Interviewer: How does a small helical binder hold on to a surface that mixes acidic side chains, arginines, exposed backbone and a few aromatic rings? The target is the tRNA threonylcarbamoyladenosine biosynthesis protein TsaE from Porphyromonas.

Its sequence is: MSAIKWGEDKAIVYGLDEISTVAKFLLNELGDTSVWLFDAPMGAGKTTLIKDLCHSLGVTEVTSSPTFAIVNEYHTDRGDAVYHIDAYRLETHDDLRNIGATDYLHSGDYCFVEWPALFIPFLPEKTARLRIEVDGDQRRLTLLDEATPFIYDPR

The starting minibinder, of 65 residues, is: GEEENEALYAELANEISREVARIKAEEGLTEDEARSLYKRLARPLKIAFLARRAELRREAAEAAQ

Modelled complex:
Amino acid sequence: MSAIKWGEDKAIVYGLDEISTVAKFLLNELGDTSVWLFDAPMGAGKTTLIKDLCHSLGVTEVTSSPTFAIVNEYHTDRGDAVYHIDAYRLETHDDLRNIGATDYLHSGDYCFVEWPALFIPFLPEKTARLRIEVDGDQRRLTLLDEATPFIYDPR
Amino acid sequence: GEEENEALYAELANEISREVARIKAEEGLTEDEARSLYKRLARPLKIAFLARRAELRREAAEAAQ
């Protein structure tokens, strides 16, 4: 049993050395949702968390931030795809159409999306919306409801 | 155009997702089983969406000449 659990506000507090444990907890709690959206500032550890999510899903490849590629496609040891999407450099809805965002988001495979605000018109109905806030050595991850707007988007 | 094709795809994909959720609850499917069922049911929709998108992009490219 993990020591990590939801608090009263659907939040968990953790240190950077606990990210692997958080990843496993989140997959256990949110495994029925394929599209995960990360509302978090630069330096919050969202990329590290996504790497640990991929590892927990059985991705054995070297994972990295898709800064220039926009989308990295990985495969689990069972052959399922996992997508890591970084929208930081995208500017328009046409940019999203050009990379085939709708296809990824409705594929049924896990999609971990950094900087997700531009994706809003393209999302499936069921998503997991996760905010990460920085407090010194600690991070606070909150599961947001659908009505809560994103706040850490550079656009 | 492409926006309309994407909107139709998204709407039908969401309907499939809702149907899979109902089946999951009724039959006690695991998360993996439900995801696998979704992908099987959505495959023809994805094929049709991609084919229509390719057709629309070809038509747009020809009109720009």

Designer: It has to fit the surface while offering partners to the polar groups it takes out of water. Here, binder helix 1 lies along target Arg97, Thr102, His106 and Glu125, while helix 2 reaches from target Asp32 past Gly108 to Asp103. All the structures and changes in binding are predictions, not measurements.

Interviewer: Would swapping the starting design for the A13L, N14H, D32S mutant improve binding?

Designer: No, a large setback is predicted. In the parent, meaning the best design so far, binder Ala13 rests against target His106, binder Asn14 hydrogen-bonds to the backbone of target Glu125, and binder Asp32 pairs with target Arg78. The mutant has no reliable placement, and the blame can't be divided among its mutations.

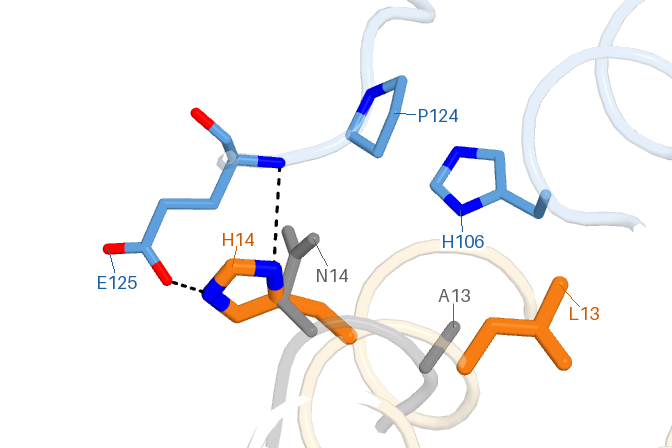
N14H and A13L near target His106, Pro124 and Glu125, with old side chains in gray, new ones in orange and target residues in blue. These views use one predicted model apiece and draw its polar contacts as dashes; the text follows the consensus of the predictions, so the two can differ.

Interviewer: Is binding preserved, improved or reduced following A13L, N14D and E31I?

Designer: Greatly reduced in the prediction, with no convincing bound arrangement. Leucine may crowd target His106, and aspartate may be repelled by target Glu125. Binder Glu31, beside target Gly31 and Asp32, changes too, so neither idea is tested alone.

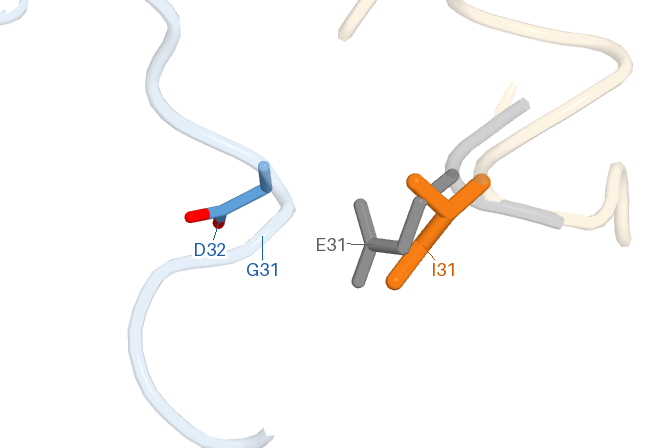
E31I beside target Gly31 and Asp32, with the mutant laid onto the parent's pose.

Interviewer: Weaker or stronger: the binder with K39T?

Designer: Much weaker, as modelled. Binder Lys39 forms salt bridges with target Asp80 and Asp109 and lies against Gly108. Threonine is short and uncharged, so it presumably can't serve that acidic pair, and the mutant finds no dependable position.

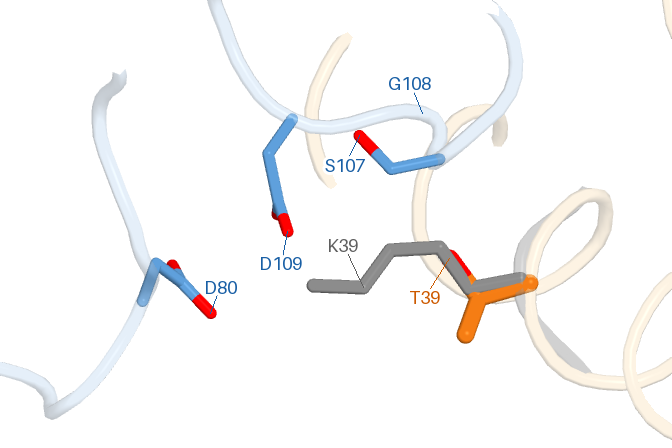
K39T near target Asp80, Gly108 and Asp109, superimposed on the parent's pose.

Interviewer: How does A10I change binding?

Designer: It boosts predicted binding. Binder Ala10 only grazes target His106, whereas isoleucine fits against target Thr102, His106 and Phe122. Binder Glu6 also gains contact with target Phe122 and a hydrogen bond to Thr102. The larger nonpolar side chain probably fills space that alanine leaves open. This mutant becomes the parent.

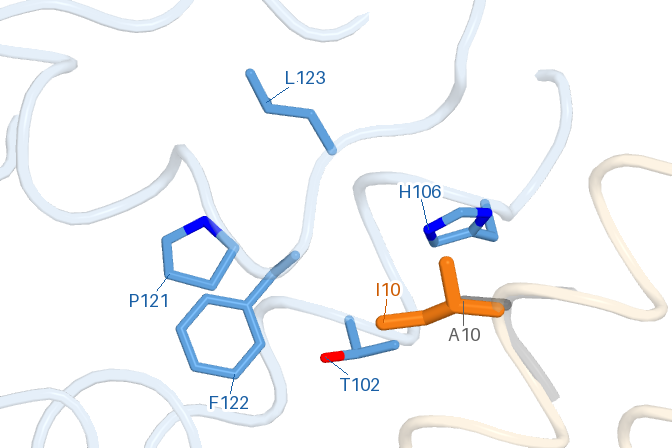
A10I among target Thr102, His106 and Phe122.

Interviewer: Does Y38G make the association less stable?

Designer: Yes, it is predicted to be far less stable. Binder Tyr38, on helix 2, hydrogen-bonds to the backbone of target His106 and covers Ser107 and Gly108. Glycine removes the whole side chain and may also loosen the helix. No trustworthy complex emerges.

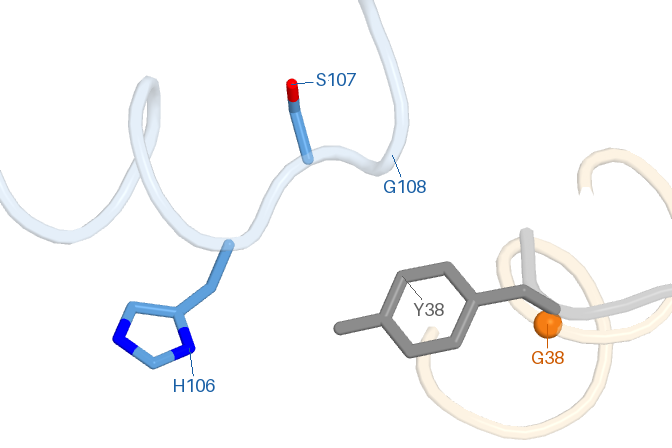
Y38G beside target His106, Ser107 and Gly108.

Interviewer: After Y38R, does the binder attach better than the parent?

Designer: No, it is expected to attach less well. Arginine keeps the hydrogen bond to target His106 but loses the packing against Ser107 and Gly108, and binder Glu31 loses touch with target Gly31. That suggests the tyrosine's flat ring matters beyond its hydrogen bond.

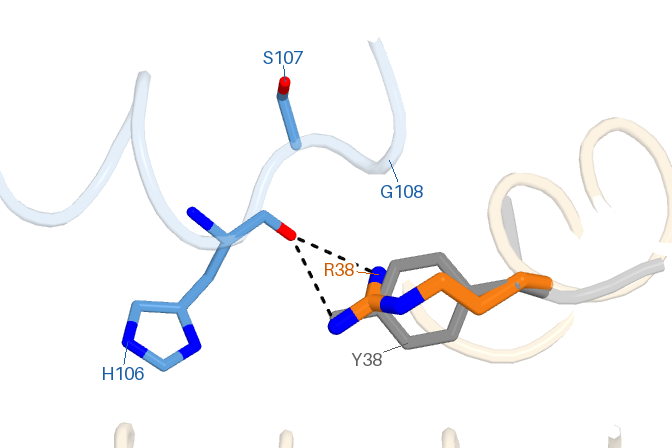
Y38R beside target His106, Ser107 and Gly108.

Interviewer: Would trading the parent for the E6W, I10L, N14H mutant be an improvement?

Designer: No, it is a severe computed setback, with no well-defined bound position. Tryptophan can't make binder Glu6's salt bridge to target Arg97. Leucine reshapes the side chain facing target Phe122, and histidine replaces the asparagine bonded to target Glu125. Any of these could contribute.

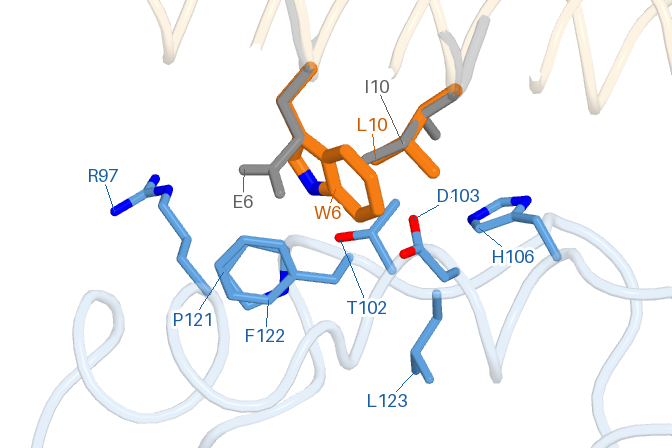
E6W and I10L near target Arg97, Thr102, His106 and Phe122, laid onto the parent's pose.

Interviewer: With E31I alone, is binding preserved, improved or reduced?

Designer: Greatly improved, by prediction. Binder Glu31 holds a negative charge close to target Asp32. Isoleucine still lies against target Gly31 and Asp32, so the gain probably comes from removing repulsion. It comes even though binder Arg35 loses its hydrogen bond to target Gly31, and binder Lys39 its bridge to target Asp80. The earlier triple mutant containing E31I shows how companions can mask a useful mutation. E31I joins A10I in the parent.

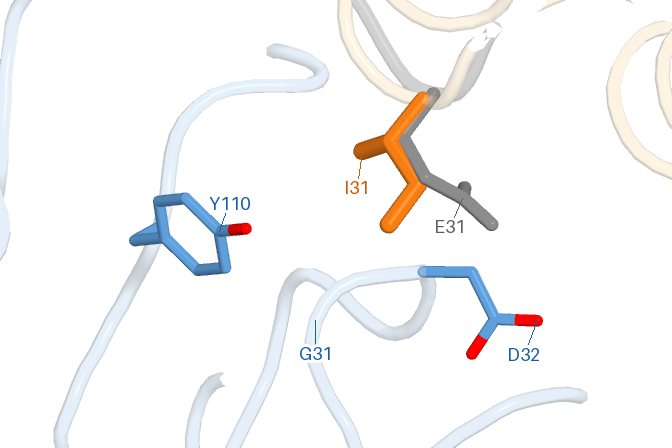
E31I near target Gly31, Asp32 and Tyr110.

Interviewer: Is the binder weaker or stronger with Y9F, K46R and R53K?

Designer: Stronger, as computed. Binder Phe9 touches target Thr102 and His106, as tyrosine does. Binder Lys46 has no lasting contact in this parent, but Arg46 bridges to target Asp103 and rests on Ser107. Binder position 53 gives up its own bridge to that aspartate for a hydrogen bond to the backbone of target Arg97. Binder Lys39 also regains target Asp80 and Gly108, and binder Phe49 meets target Thr102. No single mutation can take the credit, and all three carry forward.

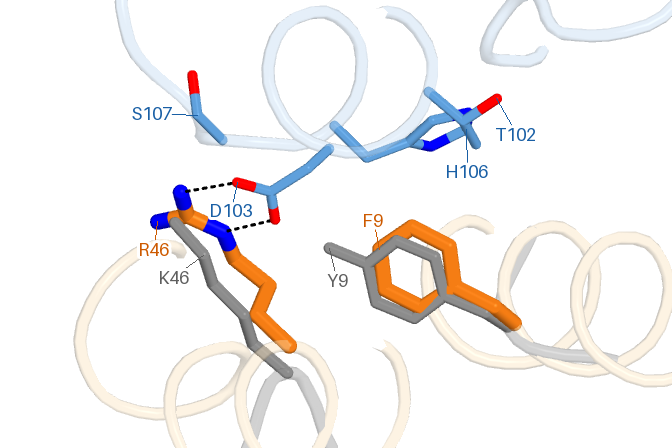
Y9F and K46R near target Thr102, Asp103, His106 and Ser107.

Interviewer: Briefly, what do E2L, E6D and R35L do to binding?

Designer: They sharply erode predicted binding, leaving the binder's placement uncertain. Binder Glu2 has no regular partner, but shortening binder Glu6 may compromise its reach to target Arg97 and Thr102. Leucine also can't reproduce binder Arg35's hydrogen bonds to target Tyr110 and the backbones of Gly31 and Gly108. These effects aren't separable here.

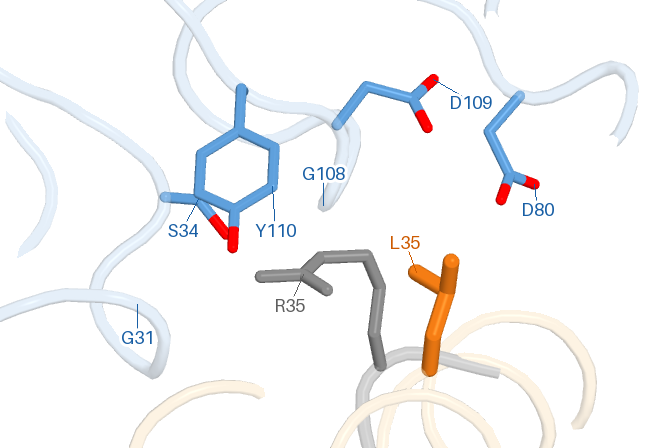
R35L near target Gly31, Gly108 and Tyr110, superimposed on the parent's pose.

Interviewer: Does D32G destabilize the association?

Designer: No, modelled stability is about the same. Binder Asp32's salt bridge to target Arg78 disappears, as does binder Lys39's packing against target Gly108. The bridge seems to add little, perhaps because water satisfies those charges nearly as well. The parent keeps its aspartate.

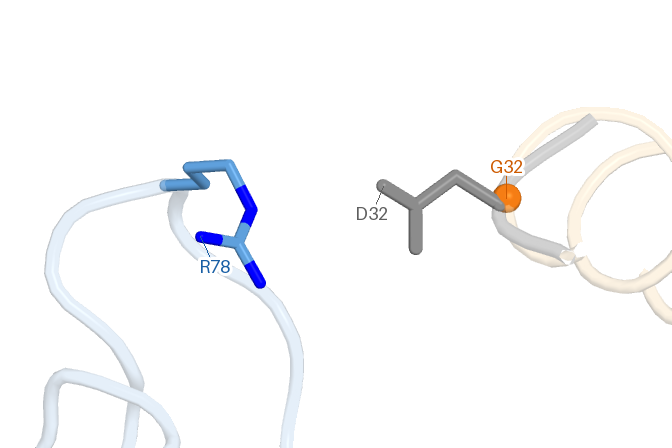
D32G beside target Arg78.

Interviewer: After E6Q, F9N and R46N, does the binder attach better?

Designer: No, it is predicted to attach far less well, and no credible bound structure results. The mutations remove the charges facing target Arg97 and Asp103, along with the ring lying on target Thr102 and His106. Neutral amides may be poor substitutes, but I can't say which loss matters most.

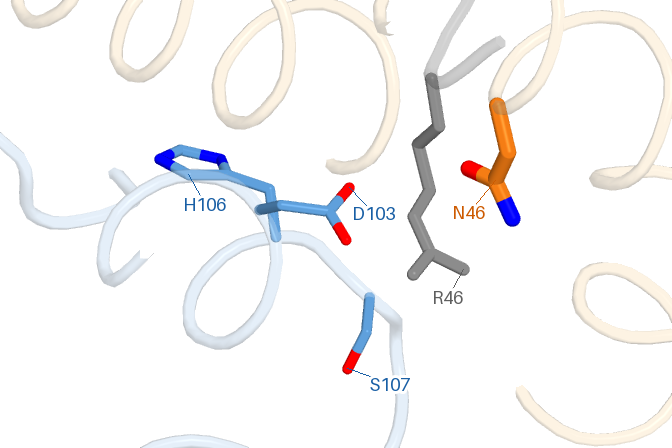
R46N near target Asp103, His106 and Ser107, laid onto the parent's pose.

Interviewer: Would replacing the parent with the F49Y mutant help?

Designer: No, the prediction is a lateral move. Binder Phe49 sits against target Thr102, while tyrosine only brushes Thr102 and Asp103. That packing appears to be a minor contribution, and phenylalanine stays.

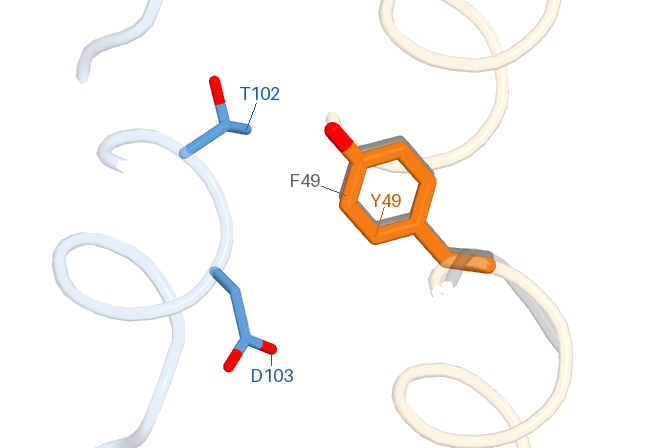
F49Y beside target Thr102 and Asp103.

Interviewer: Does A48S preserve, improve or reduce binding?

Designer: It preserves computed binding. Neither alanine nor serine at binder position 48 makes a persistent contact with the target, so there is probably little to gain or lose. The parent is unchanged.

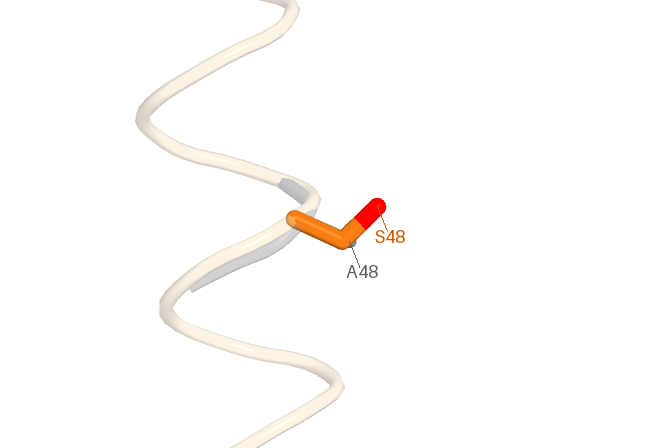
A48S on the binder, with no target residue close enough to be drawn.

Interviewer: Weaker or stronger with R46F?

Designer: Weaker, by prediction. Phenylalanine lies against target Asp103, His106 and Ser107, but can't form arginine's salt bridge. Elsewhere, binder Glu6 loses target Thr102, binder Lys39 loses target Gly108, and binder Asp32 approaches the like charge of target Asp80. The added packing apparently doesn't repay those costs.

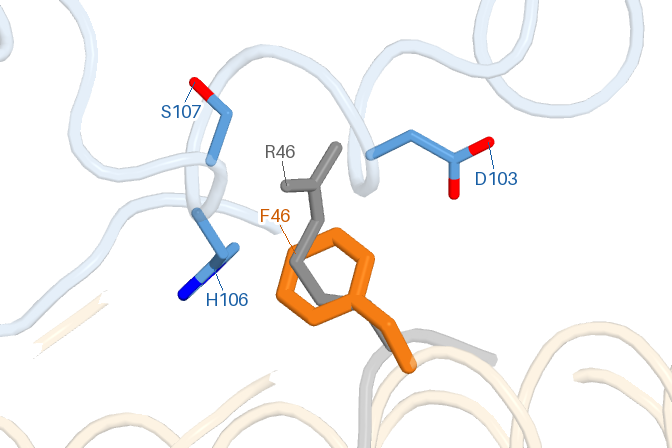
R46F near target Asp103, His106 and Ser107.

Interviewer: In short, how does R35Y change binding?

Designer: It erodes modelled binding severely. Binder Arg35 lies along target Gly108 and Tyr110 and hydrogen-bonds to both, as well as to the backbone of target Gly31. Tyrosine merely skims target Gly108. A rigid ring with one hydroxyl presumably can't replace a flexible side chain that donates hydrogen bonds in several directions.

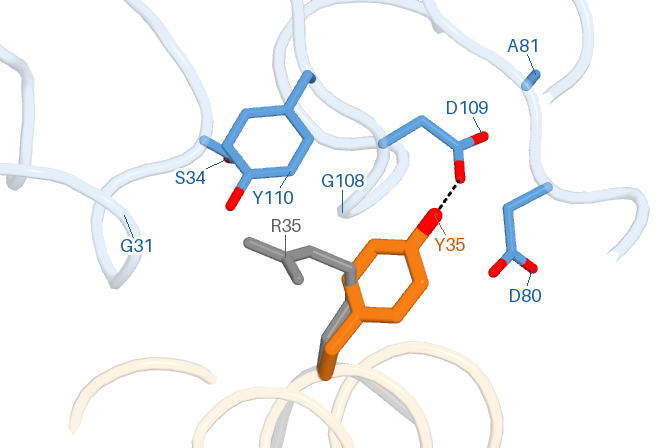
R35Y near target Gly31, Gly108, Asp109 and Tyr110.

Interviewer: Do R35M, Y38V and R57Y make the association less stable?

Designer: Yes, far less stable in the prediction, with no reliable binding geometry. Methionine lacks binder Arg35's hydrogen-bond donors, and valine lacks binder Tyr38's ring and hydroxyl. Both positions are sensitive when changed alone. Binder Arg57, which hydrogen-bonds to target Asn98, is replaced too, and its share is unknown.

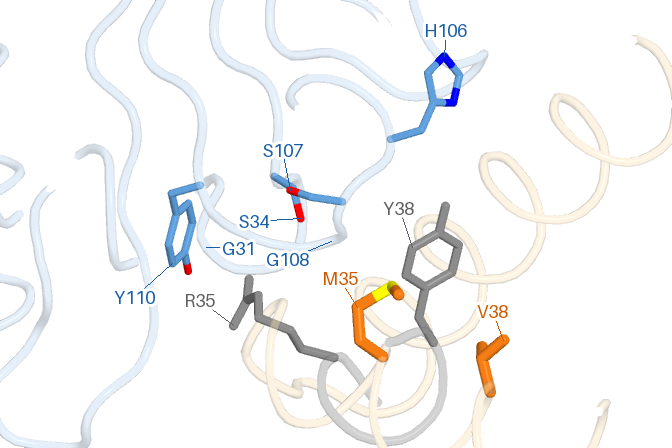
R35M and Y38V near target Gly31, His106, Gly108 and Tyr110, laid onto the parent's pose.

Interviewer: Which design comes out best overall?

Designer: The one carrying Y9F, A10I, E31I, K46R and R53K. It is predicted to bind far better than the start, and its interface is modelled with confidence.

Its sequence is: GEEENEALFIELANEISREVARIKAEEGLTIDEARSLYKRLARPLRIAFLARKAELRREAAEAAQ

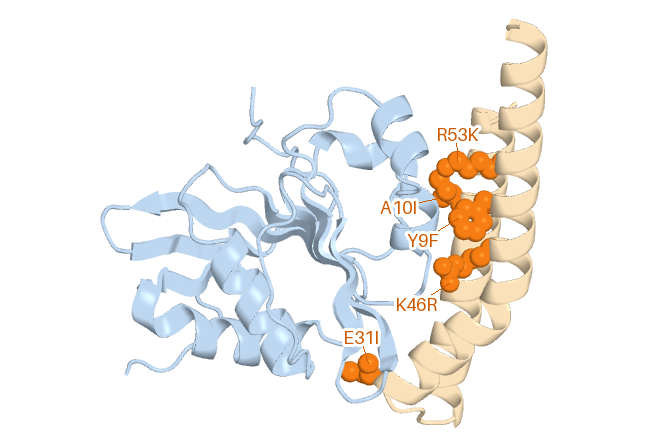
The whole final complex, with the target in pale blue, the binder in pale orange and side chains that differ from the start as orange spheres.

Interviewer: What does this target want from a binder?

Designer: On helix 1, the predictions favor nonpolar packing against target Thr102, His106 and Phe122, supplied by binder Ile10 with an aromatic neighbor at position 9. Binder Glu6 and Asn14 add polar contacts on either side, though the case for keeping them, and the small Ala13, rests on combined mutations.

On helix 2, they favor an uncharged side chain such as isoleucine at binder position 31, next to target Asp32. Binder Arg35 supplies hydrogen bonds to exposed backbone, and binder Tyr38 supplies both a hydrogen bond and a ring. Long, positive side chains suit the acidic patches, with binder Lys39 facing target Asp80 and Asp109, and binder Arg46 facing target Asp103. Binder positions 32, 48 and 49 tolerate the substitutions tried.

The predictions argue against placing an acid beside target Asp32, removing binder Tyr38's ring, trading binder Lys39 for a short neutral residue, or exchanging binder Arg35 or Arg46 for aromatic bulk.